A proline set within a helix, between an arginine and a pair of leucines along the chain, marks the binding site considered here. The target is a stress-response A/B barrel domain-containing protein from Methylomonas, possibly a single domain of it, and the design is an 85-residue helical minibinder. All structures and binding outcomes described here come from computation rather than measurement.

Target sequence: MLTPDPIAPSGGSVHHVALVWLKQAGDPAARRQYIELSRPLEHLPGVLSYRLGTPLEVRRERASTALDKGYDVAVSATFADPNALEAFLKNPDYQAVAQQQLRPLVDKYKVYEFAE

Starting binder sequence: SEVERDAEEFRRLLRELGWPEGWREAEAEARREGLSDREILEFQAEMGRIMRRNREALMPMKGSSTFAYLFMLSFLPDFIREVRQ

The predicted pose of the binder on its target:
């Protein structure tokens, strides 16, 4: 038998992860606003999943310098391939939402993109 | 009632934002999903609350039917799940 690895389950194999620091840092209303305004992006062509959340507290035995809880919103989106991600970033509706609605709320972003 | 008040606020915000065509498209989708007139009123109330708390940030999209549709559509699936529980 020559198939030791079955085809992986279908899903997004290209990941776009953004951590967002808002100008109104830590404010629950500002975090909710960012999430609500960004929801339309889930429906743009090529988006396979689009998840948003706020920092999670998990009990740890020791403090860790690797743990950064200083952000306000995390975004995790997936795409089928790099071309789909590129098309999403160039989409005029994405650009309008990002530049006209989201950016005014934002102090800074950190963005991480990777393939499986 | 509170639902009716919030739905009336929704209609005011639709006019202020210039979004009536976007709502027509979102409403059509809600009806295709089988929502009743009462459920559509409740969805309007929910959208009214969301739009009210985001009003200032939504103003740059005044007059954009495409954005209006996408914005309101983005809340419809969660609303449908909630009313179908």
């Amino acid at each position: 038998m020559l198939t030791p690895d079955p085809i992986a389950p279908s899903g997004g194999s290209v990941h776009h992860v953004a951590l967002v620091w808002l100008k109104q840092a830590g404010d629950p209303a500002a975090r909710r606003q960012y999430i609500e305004l960004s929801r339309p992006l889930e429906h743009l062509p090529g988006v396979l999943s689009y998840r948003l959340g706020t920092p999670l507290e998990v009990r740890r035995e020791r403090a860790s310098t690797a743990l950064d809880k200083g952000y306000d919103v995390a975004v995790s989106a997936t795409f089928a391939d790099p071309n789909a991600l590129e098309a999403f970033l160039k989409n005029p509706d994405y650009q309008a939402v990002a530049q006209q609605q989201l950016r005014p709320l934002v102090d800074k972003y950190k963005v991480y993109e990777f393939a499986e | 009632s509170e639902v009716e008040r919030d739905a009336e606020e929704f209609r005011r915000l639709l006019r202020e934002l210039g979004w009536p065509e976007g709502w027509r498209e979102a409403e059509a989708e809600a009806r295709r999903e089988g929502l009743s007139d009462r459920e559509i009123l409740e969805f309007q109330a929910e959208m009214g609350r969301i739009m009210r708390r985001n009003r200032e940030a939504l103003m740059p999209m005044k007059g954009s039917s495409t954005f209006a549709y996408l914005f309101m559509l983005s809340f419809l699936p969660d609303f449908i799940r909630e009313v179908r529980q």

The binder's third helix faces target residues Arg32, Glu36, Leu37, Gln100 and Gln101, while its fourth lies across Arg39, Pro40 and His43. Every replacement is made in the binder, and each trial is compared with the parent sequence, the best design up to that point.

The first trial, Arg53Pro with Asn54Gly, ranks far lower. In the parent sequence, Arg53 forms a salt bridge with the target's Glu36, and Asn54 hydrogen-bonds to the same carboxylate while resting against Leu37. The variant cannot be placed reliably. Proline and glycine remove both polar side chains and may also weaken the helix.

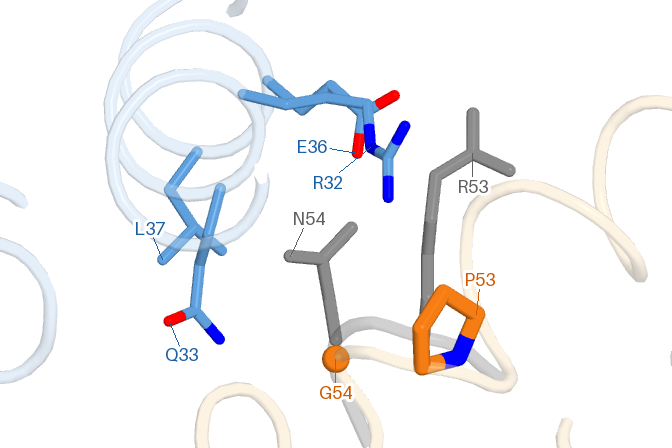
Arg53Pro and Asn54Gly, laid onto the parent's pose near target Arg32, Gln33, Glu36 and Leu37, with old side chains gray, new ones orange and target residues blue. Each close-up shows one of several predicted models, with close polar atoms joined by dashes; the discussion ignores those that don't recur across predictions.

Asn54Leu with Asp78Trp is predicted to destabilize the complex. Leucine cannot hydrogen-bond to the target's Glu36, and tryptophan cannot keep the salt bridge from Asp78 to the target's Arg39. Either loss could explain why no dependable pose emerges.

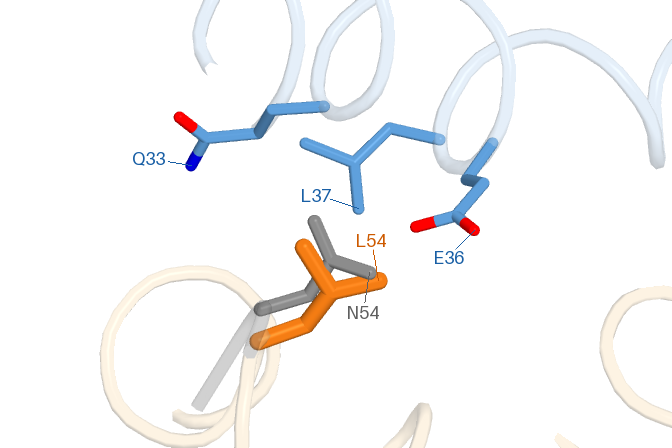
Asn54Leu beside target Gln33, Glu36 and Leu37.

With Arg53Tyr and Asp78Gln, predicted binding is much weaker, and the arrangement is again uncertain. Both new side chains are neutral, so the salt bridges to target Glu36 and Arg39 become impossible. Their hydrogen-bonding groups appear to be no substitute for complementary charge.

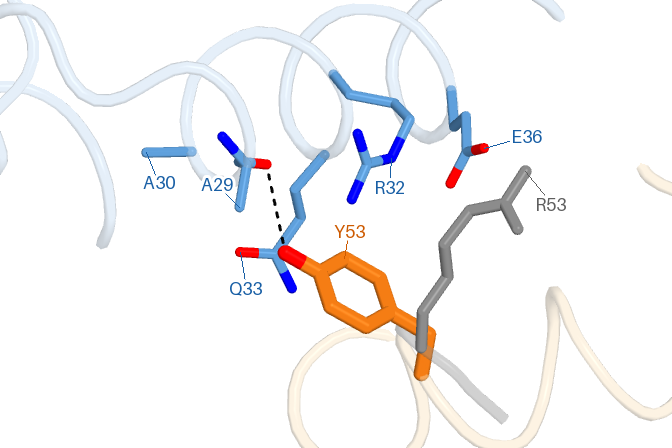
Arg53Tyr near target Arg32, Gln33 and Glu36.

Met61Lys with Leu73Phe ranks lower. Met61 lies against target Ala96 and Gln101, whereas lysine finds no stable partner, and Phe73 only grazes the target's His43, on which leucine rests. The binder's Leu70 gains contact with target Asp93, apparently too little to offset the lost packing.

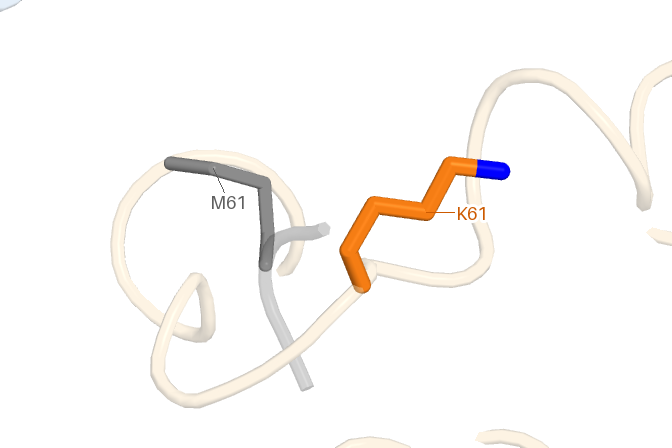
Met61Lys, with the old binder laid onto the new pose and no target residue near enough to draw.

The combination of Leu58Ile, Pro60Glu and Leu73Ile is less likely to bind, by the model. Position 58 stays at the fringe of target Leu37 and Gln101, and Ile73 still meets His43. The visible difference is that glutamate largely gives up proline's packing on target Gln100, a plausible but unisolated cause.

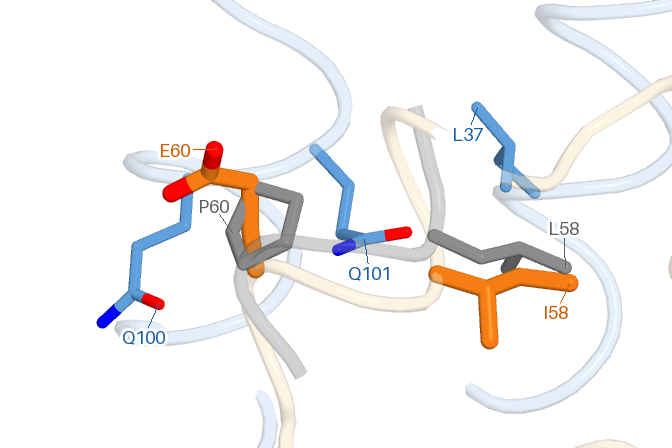
Leu58Ile and Pro60Glu near target Leu37, Gln100 and Gln101.

Arg53Asn with Phe75Lys is predicted to destabilize the complex greatly, and yields no trustworthy pose. Asparagine lacks the reach and charge that Arg53 offers the target's Glu36. Phe75 lies against target Glu36 and Arg39, and a lysine there may be repelled by the arginine.

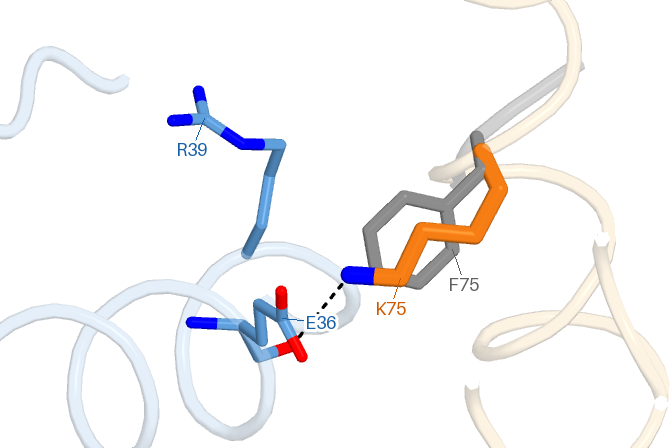
Phe75Lys beside target Glu36 and Arg39.

Ser74Leu with Asp78Glu ranks far lower, with no reliable placement. Ser74 fits against target Arg39 and Pro40, where leucine may be too bulky. Glutamate preserves the charge of Asp78, but its extra length could misalign the salt bridge to Arg39.

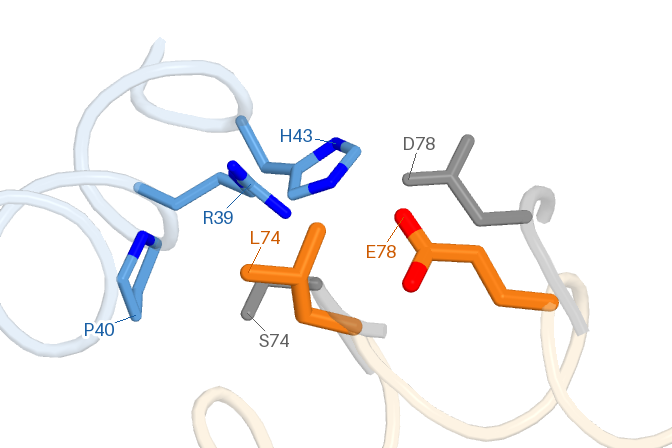
Ser74Leu and Asp78Glu near target Arg39, Pro40 and His43.

Predicted binding is much weaker for Asn54Leu, Leu58Phe and Phe71Tyr together. Leucine again removes the hydrogen-bonding partner of target Glu36. Phenylalanine adds bulk at position 58, and tyrosine adds a hydroxyl to a ring that sits on the target's nonpolar Leu37 and Pro40. Without a credible pose, these effects cannot be separated.

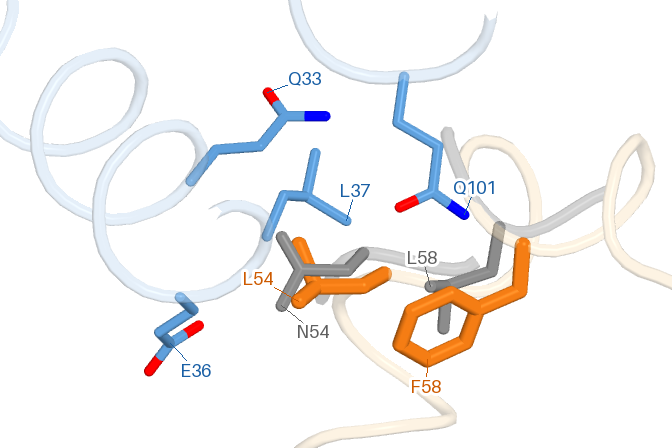
Asn54Leu and Leu58Phe near target Gln33, Glu36, Leu37 and Gln101.

Phe67Met with Leu70Tyr ranks far higher and becomes the parent sequence. Leu70 only brushes target Pro40, His43 and Leu44, whereas tyrosine packs against all of them. Met67 leaves phenylalanine's contacts with target Pro40, Val97 and Gln101 and settles on Asp93. The broad tyrosine ring probably covers the patch around Pro40 better, perhaps with methionine making room, though the gain belongs to the pair.

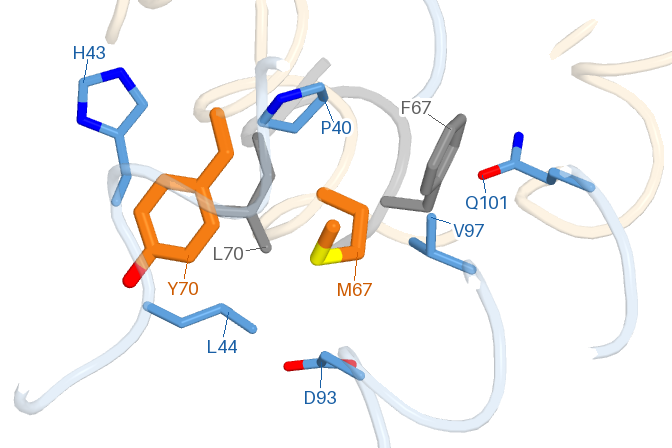
Phe67Met and Leu70Tyr among target Pro40, His43, Leu44, Asp93, Val97 and Gln101.

Ala57Pro with Pro60Ser is predicted to stabilize the complex, and both are carried forward. Pro57 keeps alanine's contact with target Leu37 and packs against Gln101 in place of a backbone hydrogen bond. Ser60 stays on target Gln100 and adds a hydrogen bond to Gln101. Elsewhere, the binder's Ser74 gains a hydrogen bond to His43, while its Met61 leaves Ala96 and Val97. Relocating the proline may seat the third helix better against the glutamines.

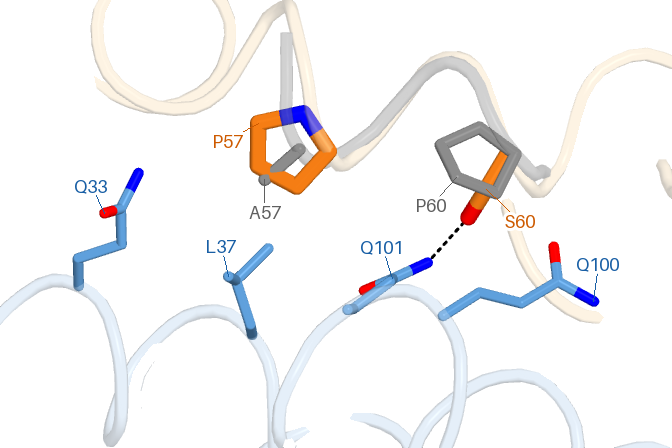
Ala57Pro and Pro60Ser near target Gln33, Leu37, Gln100 and Gln101.

Asn54Gln with Leu73Asn is far less likely to bind, by the model. Gln54 retains the hydrogen bonds that asparagine now makes to target Gln33 and Glu36, and Asn73 still touches His43, adding a backbone hydrogen bond. The binder's Ser74 loses its bond to His43, but its Ile50 and Pro57 gain contacts. These modest shifts do not explain so large a drop.

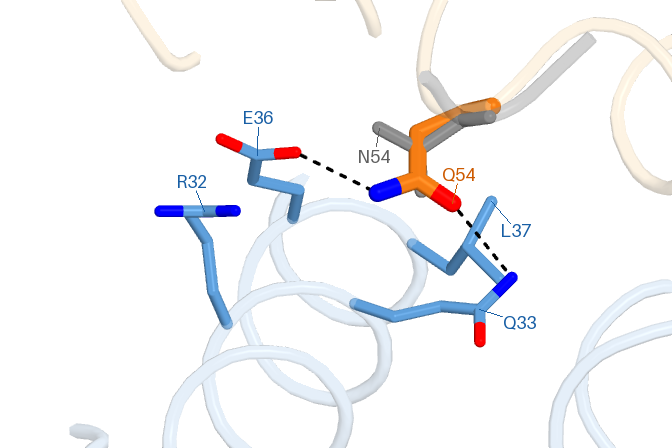
Asn54Gln beside target Arg32, Gln33, Glu36 and Leu37.

Pro57Ala, Ser60Lys and Tyr70Leu together rank much lower. Ala57 regains its backbone hydrogen bond to target Gln101, while Lys60 bonds to the backbone of Gln100 in place of serine's link to Gln101. Leu70 keeps target Pro40 and His43 but falls short of Leu44, and the bond from binder Ser74 to His43 disappears. The result fits a preference for the larger ring at position 70, without isolating it.

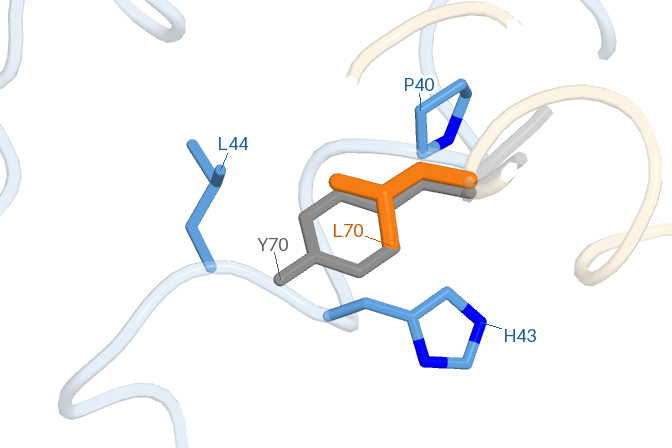
Tyr70Leu against target Pro40, His43 and Leu44.

Predicted binding is stronger with Met72Phe, Ser74Ala and Phe75Asn, which all enter the parent sequence. Position 72 has no lasting contact with the target before or after. Ala74 gives up serine's hydrogen bonds to target Arg39 and His43 yet stays packed on Arg39, so those bonds appear dispensable. Asn75 exchanges phenylalanine's packing for a hydrogen bond to Arg39, and the binder's Ile50 comes to rest on Glu36. An amide may suit the charged tip of this arginine better than a ring does.

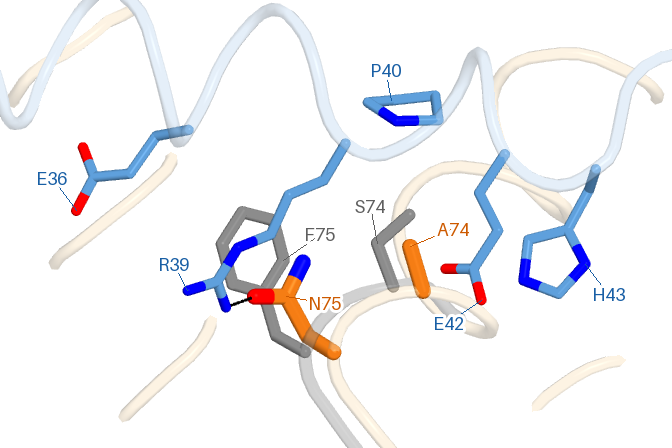
Ser74Ala and Phe75Asn near target Glu36, Arg39, Pro40 and His43.

Arg53Glu with Leu58Ile is predicted to destabilize the complex severely, leaving its geometry unresolved. Arg53 lies near the target's like-charged Arg32, so reversing its charge could relieve that repulsion, but it also sets an acid against Glu36. The salt bridge seems to matter more, although isoleucine may also disturb the packing of Leu58 on target Leu37.

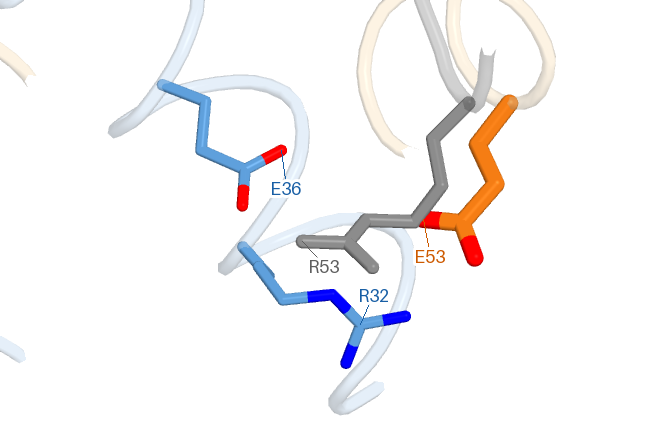
Arg53Glu beside target Arg32 and Glu36.

Ala74Tyr with Asp78Glu ranks far lower and gives no convincing pose. Both positions face the target's Arg39, and tyrosine probably overfills the space that alanine occupies. As before, crowding at position 74 cannot be distinguished from the effect of the longer acid.

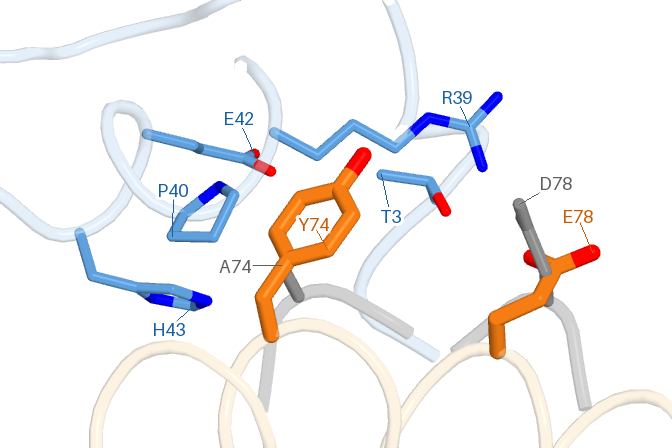
Ala74Tyr and Asp78Glu near target Arg39, Pro40, Glu42 and His43.

By the model, Asn54Val, Leu58Asn and Ala74Ile make binding far less likely, and the binder has no well-defined position. Valine cannot hydrogen-bond to target Gln33 or Glu36, asparagine brings a polar group to Leu37, and isoleucine adds bulk beside Arg39. Any of these could contribute.

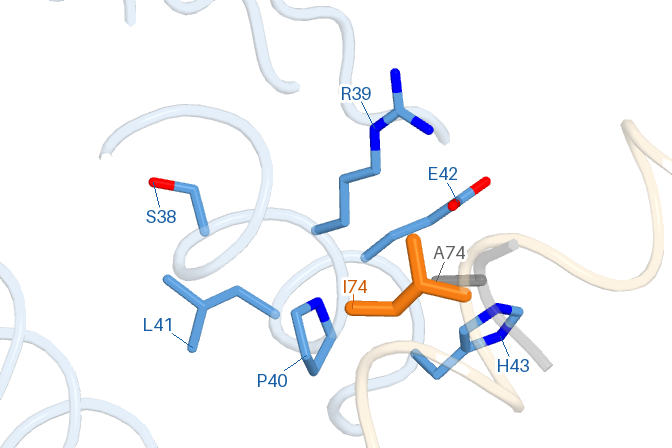
Ala74Ile, laid onto the parent's pose near target Arg39, Pro40, Glu42 and His43.

The best design overall carries Ala57Pro, Pro60Ser, Phe67Met, Leu70Tyr, Met72Phe, Ser74Ala and Phe75Asn. It ranks far higher than the starting sequence, and its interface is predicted with confidence.

Final binder sequence: SEVERDAEEFRRLLRELGWPEGWREAEAEARREGLSDREILEFQAEMGRIMRRNREPLMSMKGSSTMAYYFFLANLPDFIREVRQ

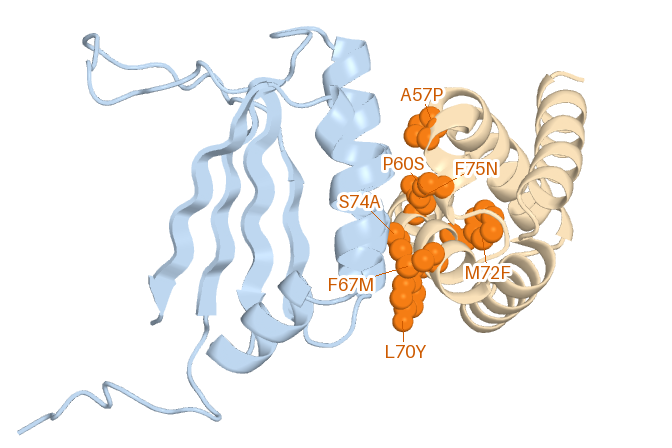
The whole final complex, with the target pale blue, the binder pale orange and side chains that differ from the start as orange spheres.

The predictions favor a binder that pairs with the target's Glu36 and Arg39 and covers the nonpolar surface around Leu37 and Pro40. On the binder, Arg53 and Asn54 serve Glu36, while Asp78 and a neutral amide at position 75 serve Arg39. Nonpolar Pro57 and Leu58 cover target Leu37, and a small hydroxyl side chain at position 60 engages Gln101. An aromatic ring at position 70, accompanied by Met67, spans target Pro40, His43 and Leu44, with the binder's Phe71 and Leu73 alongside. Since replacements were always tested in groups, each preference is an inference. The predictions argue against bulk at position 74, lysine at 75, nonpolar side chains at 54, loss of the positive charge at 53, and neutralizing or lengthening Asp78.